Researcher: What is the starting design, and how does it sit? It is a nanobody against the sulfurtransferase complex subunit TusC from an unclassified Gilvimarinus.

Target: MSRILCVSRHAPYQTSHANDALDAVLAAGAFDQDIGLLLIDEGVWQLVTQQDAPYVGKKDLSKKLCALALYGIENIFVHEPSLQGRLLTRDSLCLDNVQLLTNKETRQLFDQYEQILSF

Starting nanobody: QVQLVESGGGLVQSGDSLRLSCTASGRTSNILFMGWYRQAPGKRRELVADIIGEDIIFYADSVKGRFTISRDNTKDTVYLQMNSLKPEDTAVYYCNALTSTSRRRYWGKGTQVTVSS

A model of the two together, with the target as the first chain:
Amino acid sequence: MSRILCVSRHAPYQTSHANDALDAVLAAGAFDQDIGLLLIDEGVWQLVTQQDAPYVGKKDLSKKLCALALYGIENIFVHEPSLQGRLLTRDSLCLDNVQLLTNKETRQLFDQYEQILSF
Amino acid sequence: QVQLVESGGGLVQSGDSLRLSCTASGRTSNILFMGWYRQAPGKRRELVADIIGEDIIFYADSVKGRFTISRDNTKDTVYLQMNSLKPEDTAVYYCNALTSTSRRRYWGKGTQVTVSS
Repeated sequence: MSRILCVSRHAPYQTSHANDALDAVLAAGAFDQDIGLLLIDEGVWQLVTQQDAPYVGKKDLSKKLCALALYGIENIFVHEPSLQGRLLTRDSLCLDNVQLLTNKETRQLFDQYEQILSF
Repeated sequence: QVQLVESGGGLVQSGDSLRLSCTASGRTSNILFMGWYRQAPGKRRELVADIIGEDIIFYADSVKGRFTISRDNTKDTVYLQMNSLKPEDTAVYYCNALTSTSRRRYWGKGTQVTVSS
């Protein structure tokens, strides 16, 4: 059974990359595959606590984030220095089941997964 | 396809410095990793240093404090500044890259670094 790490690097709503990553993670979770989601760089903005979202793309992203728990997806990782460089903390995040990782821990994830998909 | 070209290797004495460079060409959009591995005779290829995403940098313990990895603004070229070289650093140094649309790593042909006592 192949372990897949999906790496999501882009801010919400500028491209389809954030939605594509969540679609891949949700699909793998529906088939009970061992999958992780890693948010780095501008991707950390995807988890920032919502303001009311008037746009369709923003609403779709929020729905997919909420669905992660329903599909039993527990391996959600956030690169902590990416948050810190943007003056964000754990309290800034709208999900409470994420794992904040140092640089070393983030690098170690790439050794723990057989496939890496970057969005 | 991506092609990686290393340069900067050579023969030096213990305590010397070298700077390696690796330039990526071809379809280089969205490179996730760029970095350096090395393989000494009779040993397995090992990670030396890499840059992941925007600014996630990792160094192997054996080179930490002596080697510095950096990248230019275009992210098409990565450098390895190797200071305080030791005979144990003797190896072929390989550039490595992974793009966002590929699950395969690309490798350069390697550049020899030899450190004599």

Modeller: All structures and binding outcomes here are computational estimates, and none has been measured. Numbering is sequential along each chain, not by an antibody scheme.

The nanobody's CDR2 lies against target I40, D41, H79 and the helix carrying N103, R107 and F110, with binder D50 forming a salt bridge to target R107. CDR1 meets target V7, R9 and F110, while CDR3 reaches the strand bearing target I116 and S118. This design is our first template.

Researcher: What does R105N do in CDR3?

Modeller: Binder R105 sits near the like charge of target R107. The variant ranks worse and has no reliable placement. Removing an apparent repulsion ought to help, so the contacts don't explain this.

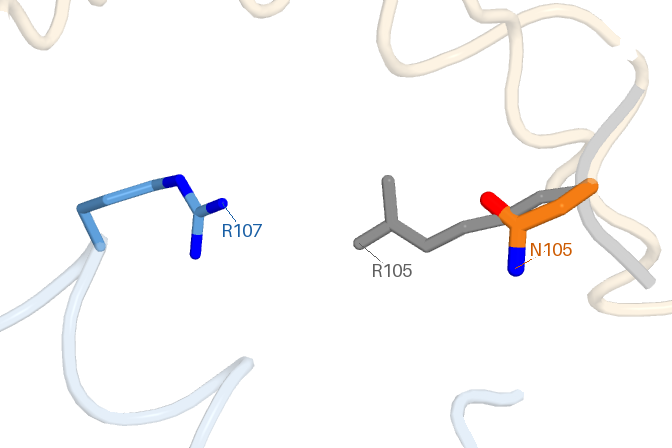
R105N laid onto the earlier pose near target R107, with the old side chain gray, the new one orange and target residues blue. These views use one predicted model apiece and draw its polar contacts as dashes; the description keeps to bonds found in a majority of the models.

Researcher: And T101F, in the same loop?

Modeller: The threonine has no stable contact. Predicted binding is essentially unchanged, so the template stays. The new ring only grazes target S118, probably burying too little surface to matter.

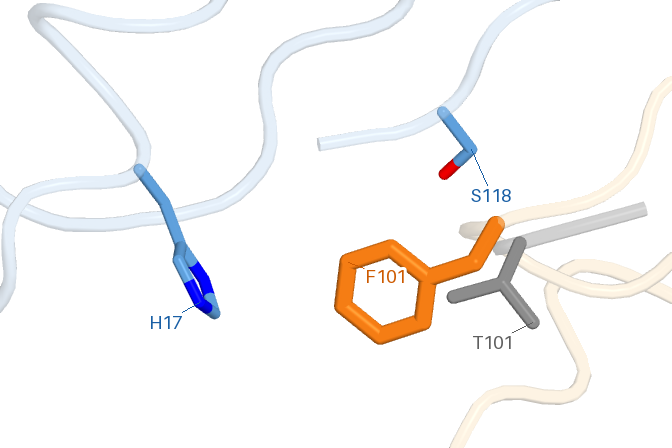
T101F with target H17 and S118.

Researcher: What about L32F+E54D+I57V?

Modeller: Binder L32 rests against target V7, R9 and F110. Binder E54 has a backbone hydrogen bond with target D41 and a salt bridge to R86, though it lies near acidic D41 and E42. Binder I57 brushes target N103. The combination is predicted to impair binding. Its pose is uncertain, and no single substitution can be blamed.

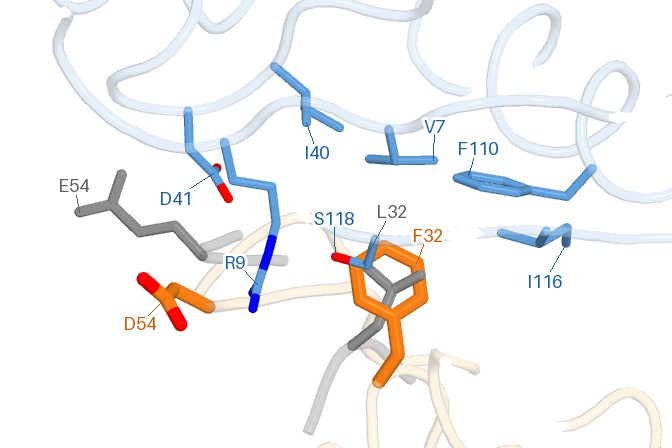
L32F and E54D with target V7, R9, D41 and F110.

Researcher: How does G53R fare in CDR2?

Modeller: The glycine lightly touches target R9, I40 and D41. This variant is less likely to bind, by the model, and finds no dependable pose. Arginine may be too bulky here, and its charge could repel target R9.

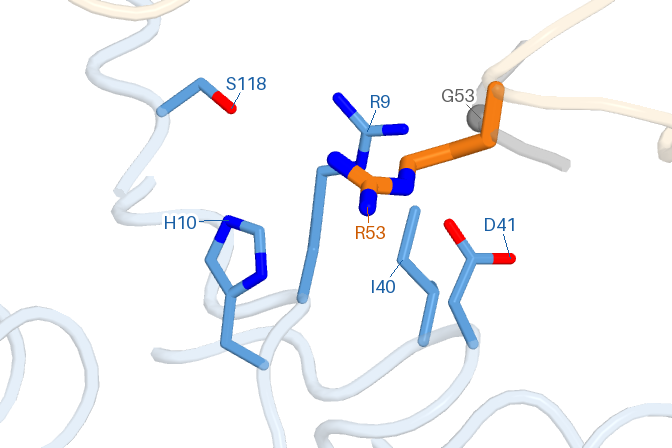
G53R laid onto the earlier pose near target R9, I40 and D41.

Researcher: What happens with L32Q+S100H+R103M?

Modeller: Binder L32 has its contacts with target V7, R9 and F110, binder S100 lies against target S118, and binder R103 skims target Q115 and I116. The variant ranks worse, with no trustworthy pose to separate their effects.

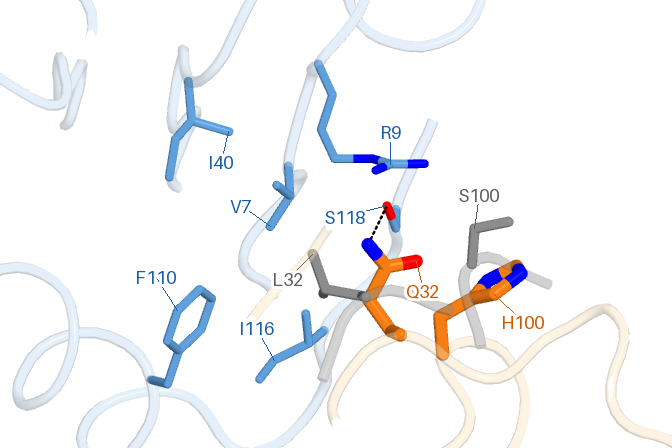
L32Q and S100H with target V7, R9, F110 and S118.

Researcher: And S100H alone?

Modeller: Replacing just that serine beside target S118 is predicted to diminish binding, again leaving the placement uncertain. Perhaps a ring doesn't fit so close to the strand. It could account for the previous result, though that doesn't clear the other substitutions.

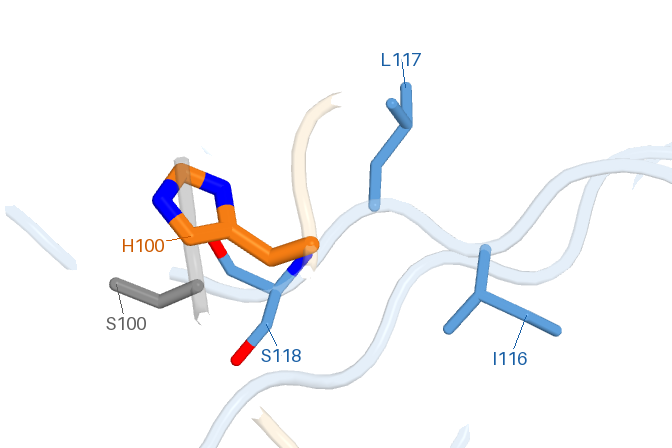
S100H with target I116, L117 and S118.

Researcher: What does I56L do?

Modeller: The isoleucine nestles against target I40, H79 and N103. The variant ranks far better and becomes the template. Leucine keeps target I40 and H79 and trades N103 for T106. Next door, binder D55 gains hydrogen bonds with target D41, through backbone, and S82. Some contacts go, including binder Y37's hydrogen bond to target R107 and binder L32's contact with target F110. Moving the branch one carbon outward likely lets this hydrophobic side chain, and CDR2 with it, seat better.

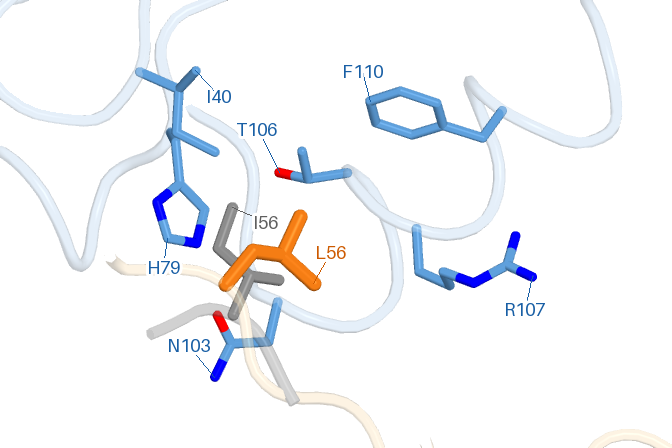
I56L with target I40, H79, N103 and T106.

Researcher: And I57K beside it?

Modeller: The isoleucine only brushes target N103. Lysine is predicted to impair binding. It touches just as lightly, but binder L32, D50 and E54 lose close contact with target S118, R107 and D41, respectively. Despite added contacts with target N103, the shift may loosen the interface.

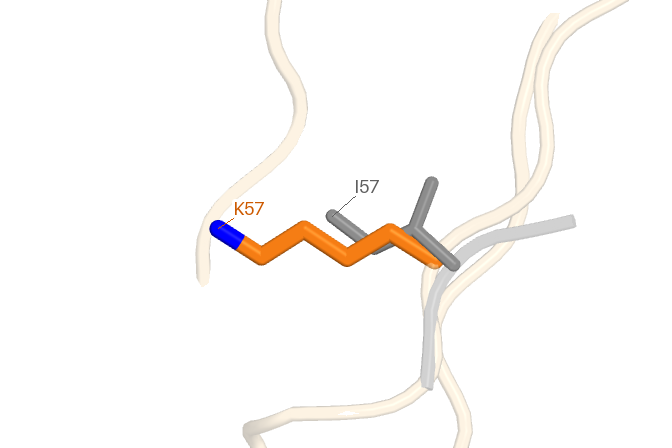
I57K, with no target residue near enough to draw.

Researcher: How about L32I+I52M+L56R?

Modeller: In this template, binder L32 meets target S118, binder I52 meets target F110, and binder L56 sits among target I40, H79 and T106. The variant ranks far worse, without a credible pose. Burying a charge at binder position 56 is a plausible cause, but it isn't isolated.

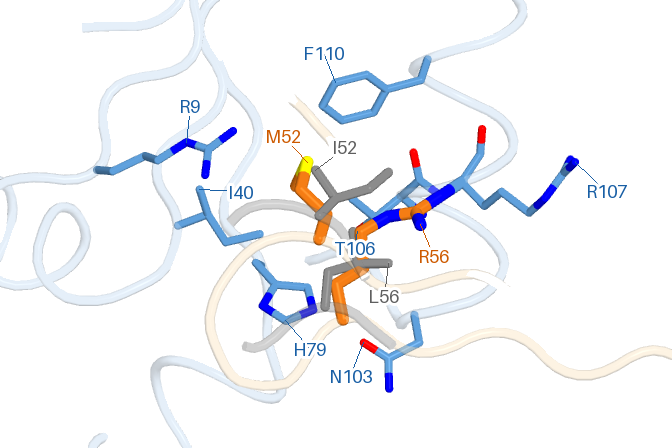
L56R and I52M with target I40, H79, T106 and F110.

Researcher: What does T101F do on this template?

Modeller: The threonine still has no lasting partner. Here the substitution is predicted to diminish binding. Binder F101 forms a backbone-to-backbone hydrogen bond with target I116 and leans on L117, but binder L32 and S100 both leave target S118. The new contacts may not repay that rearrangement.

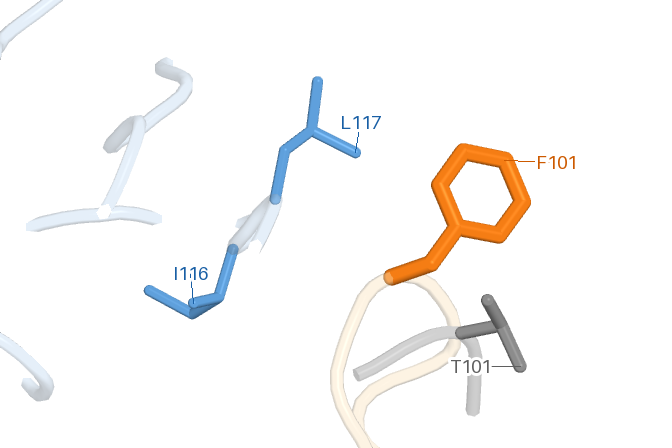
T101F with target I116 and L117, the old binder laid onto the new pose.

Researcher: And I52L+D55G+R103F?

Modeller: Binder I52 touches target F110, and binder R103 touches target Q115. Binder D55 hydrogen-bonds with target D41 and S82 and forms a salt bridge to R86. By the model, this variant is far less likely to bind. Binder F103 reaches target E114 and I116, but binder L52 only skims target R9 and I40, and binder G55 hardly meets target D41. Losing the aspartate's polar network is a likely contributor, though the effects are entangled.

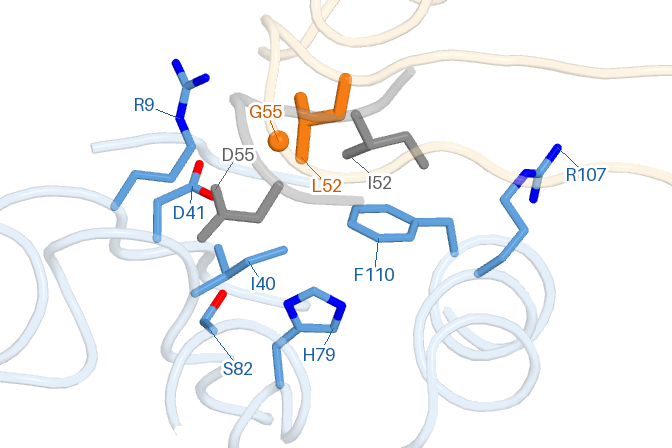
D55G and I52L with target R9, I40, D41, S82 and F110.

Researcher: What about I52F+T101F+R103Q?

Modeller: Again binder I52 contacts target F110, binder T101 has no steady partner, and binder R103 contacts target Q115. Together the substitutions are predicted to improve binding, and this becomes the template.

Binder F52 spreads across target V7, R9, I40 and F110. Binder F101 lies against target Q115 and L117, pairing backbones with I116. Binder Q103 hydrogen-bonds to the backbone of target F110 and Y113 and touches I116. Contacts with target S118 are lost, but binder L32 gains target I116 and binder F33 gains target R107 and F110. Since T101F alone doesn't help, the gain probably needs one or both companions.

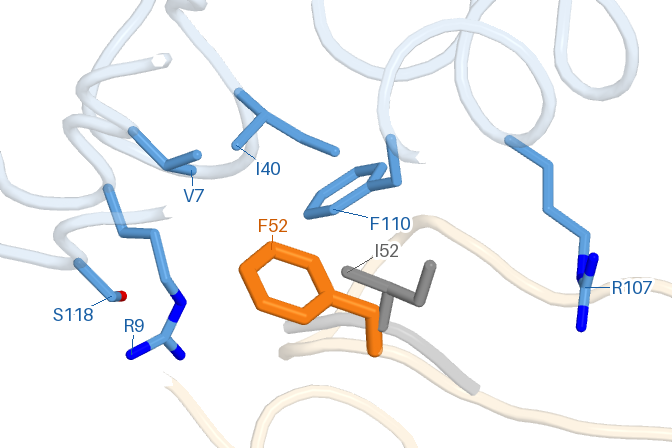
I52F with target V7, R9, I40 and F110.

Researcher: What does F101N do there?

Modeller: It replaces the ring beside target Q115 and L117, at the residue paired with I116. The variant ranks worse. Asparagine holds no stable contact, even through its backbone, suggesting that in this template the ring keeps the loop against the strand.

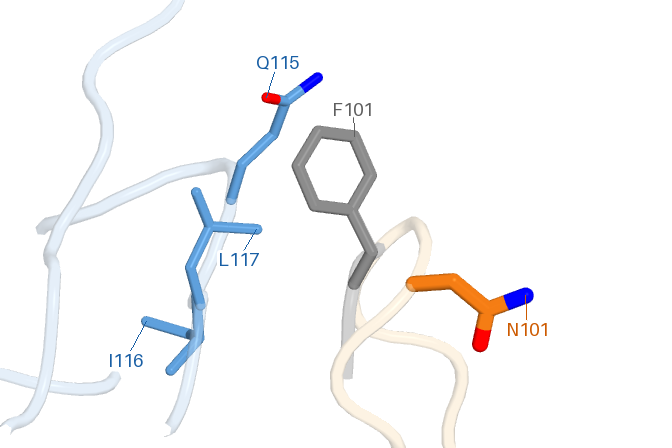
F101N with target Q115, I116 and L117.

Researcher: And E54G+F101L+R105F?

Modeller: Binder E54 lies against target D41 with a backbone hydrogen bond, binder F101 holds the strand, and binder R105 is near target R107. This set is predicted to impair binding severely. Glycine keeps the backbone bond, but binder L101 and F105 find no steady partners, and binder Q103 loses its bond to target F110 and its contact with I116. CDR3 appears to loosen, though no one substitution is singled out.

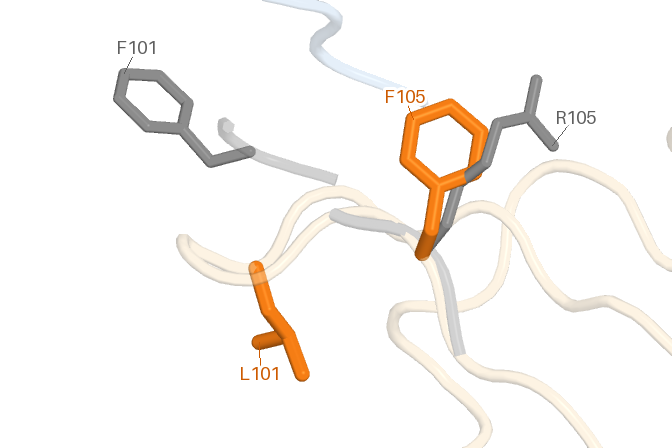
F101L and R105F, the old binder laid onto the new pose, with no target residue near enough to draw.

Researcher: How does L32E fare?

Modeller: The leucine now rests on target I116. The variant is less likely to bind, by the model. Glutamate merely grazes target S118, and a charged group is probably a poor replacement beside the nonpolar isoleucine.

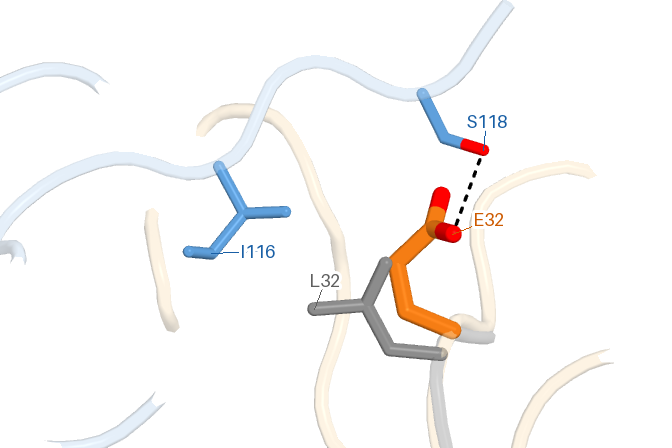
L32E with target I116 and S118.

Researcher: And F58L?

Modeller: The phenylalanine lies against target R107. Leucine is predicted to boost binding, so the template takes it on. It keeps target R107 and adds N103, perhaps because a smaller, nonplanar side chain fits more snugly along the helix.

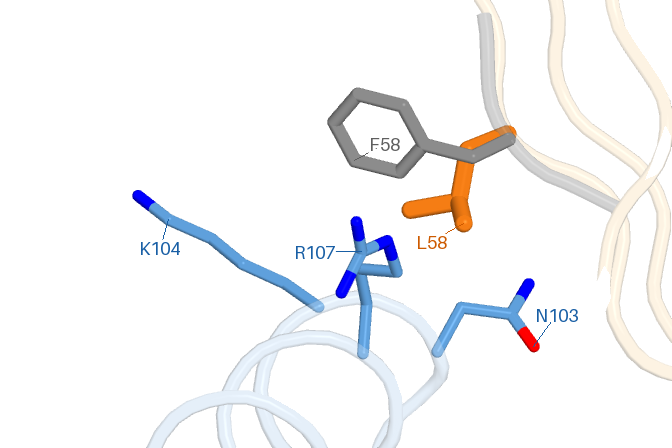
F58L with target N103, K104 and R107.

Researcher: What about T99I in CDR3?

Modeller: The threonine makes no steady target contact. The variant ranks worse. Isoleucine makes none either, so the contacts offer no explanation.

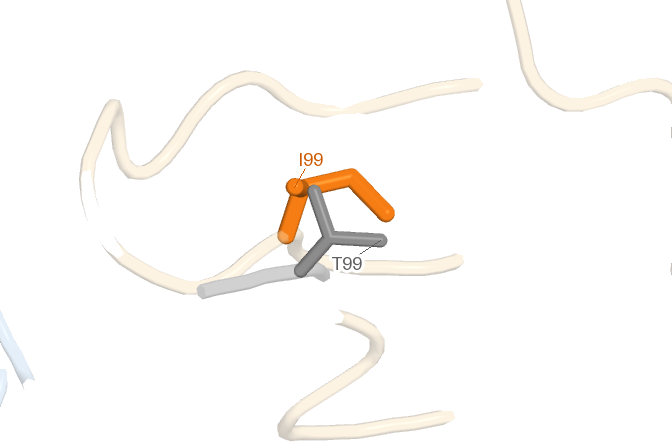
T99I, with no target residue near enough to draw.

Researcher: And R104P?

Modeller: This binder arginine also lacks a stable partner. Proline is predicted to diminish binding sharply. It makes no steady contact itself, but binder F101 shifts from target Q115 toward F110 and I116, binder L32 leaves target I116, and the salt bridge from binder D50 to target R107 disappears. Proline restricts the backbone and cannot donate a hydrogen bond, so it may distort CDR3.

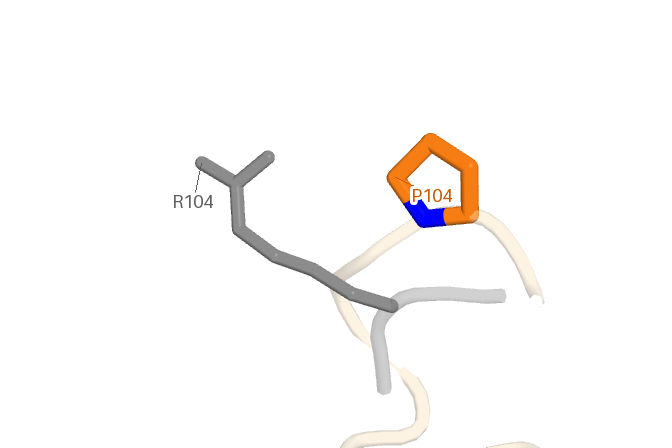
R104P, the old binder laid onto the new pose, with no target residue near enough to draw.

Researcher: What does N30D do in CDR1?

Modeller: The asparagine has no persistent target contact. The variant ranks about level, and the template stays. Aspartate likewise finds no partner, so its charge probably matters little here.

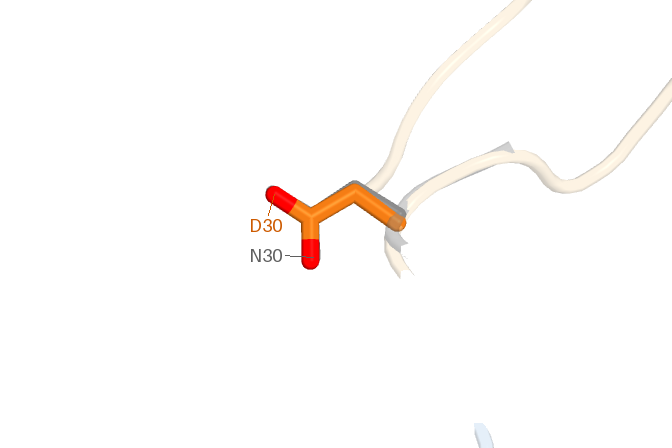
N30D, with no target residue near enough to draw.

Researcher: Which design comes out best overall?

Modeller: The one carrying I52F+I56L+F58L+T101F+R103Q. It ranks far better than the start, and its interface is predicted with confidence.

Final nanobody: QVQLVESGGGLVQSGDSLRLSCTASGRTSNILFMGWYRQAPGKRRELVADIFGEDLILYADSVKGRFTISRDNTKDTVYLQMNSLKPEDTAVYYCNALTSFSQRRYWGKGTQVTVSS

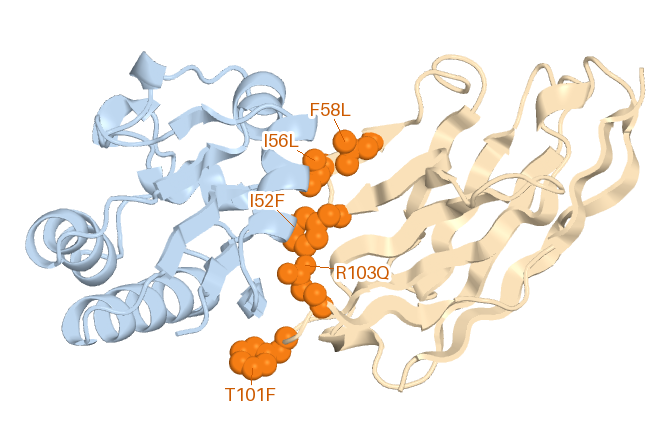
The final complex, with the target pale blue, the binder pale orange and side chains that differ from the start as orange spheres.

Researcher: So what does this target want from a binder?

Modeller: The predictions favor well-fitted hydrophobic side chains in CDR2: leucine at 56 against target I40, H79 and T106, and leucine at 58 along target N103 and R107. Both gains come from single substitutions. They also favor F52 over the target patch around F110, together with F101 and Q103 holding the target's Y113 to L117 stretch, although those substitutions earn credit only as a group. The best design keeps nonpolar L32 against target I116, F33 against target R107 and F110, and aspartates at 50 and 55 paired with target R107 and R86.

On the templates tried, the predictions disfavor glutamate at binder position 32, arginine at 53, lysine at 57, isoleucine at 99, histidine at 100, proline at 104 and asparagine at 101 or 105. Residues with little or no target contact can still matter, and a ring like F101 is favored only in the right surroundings.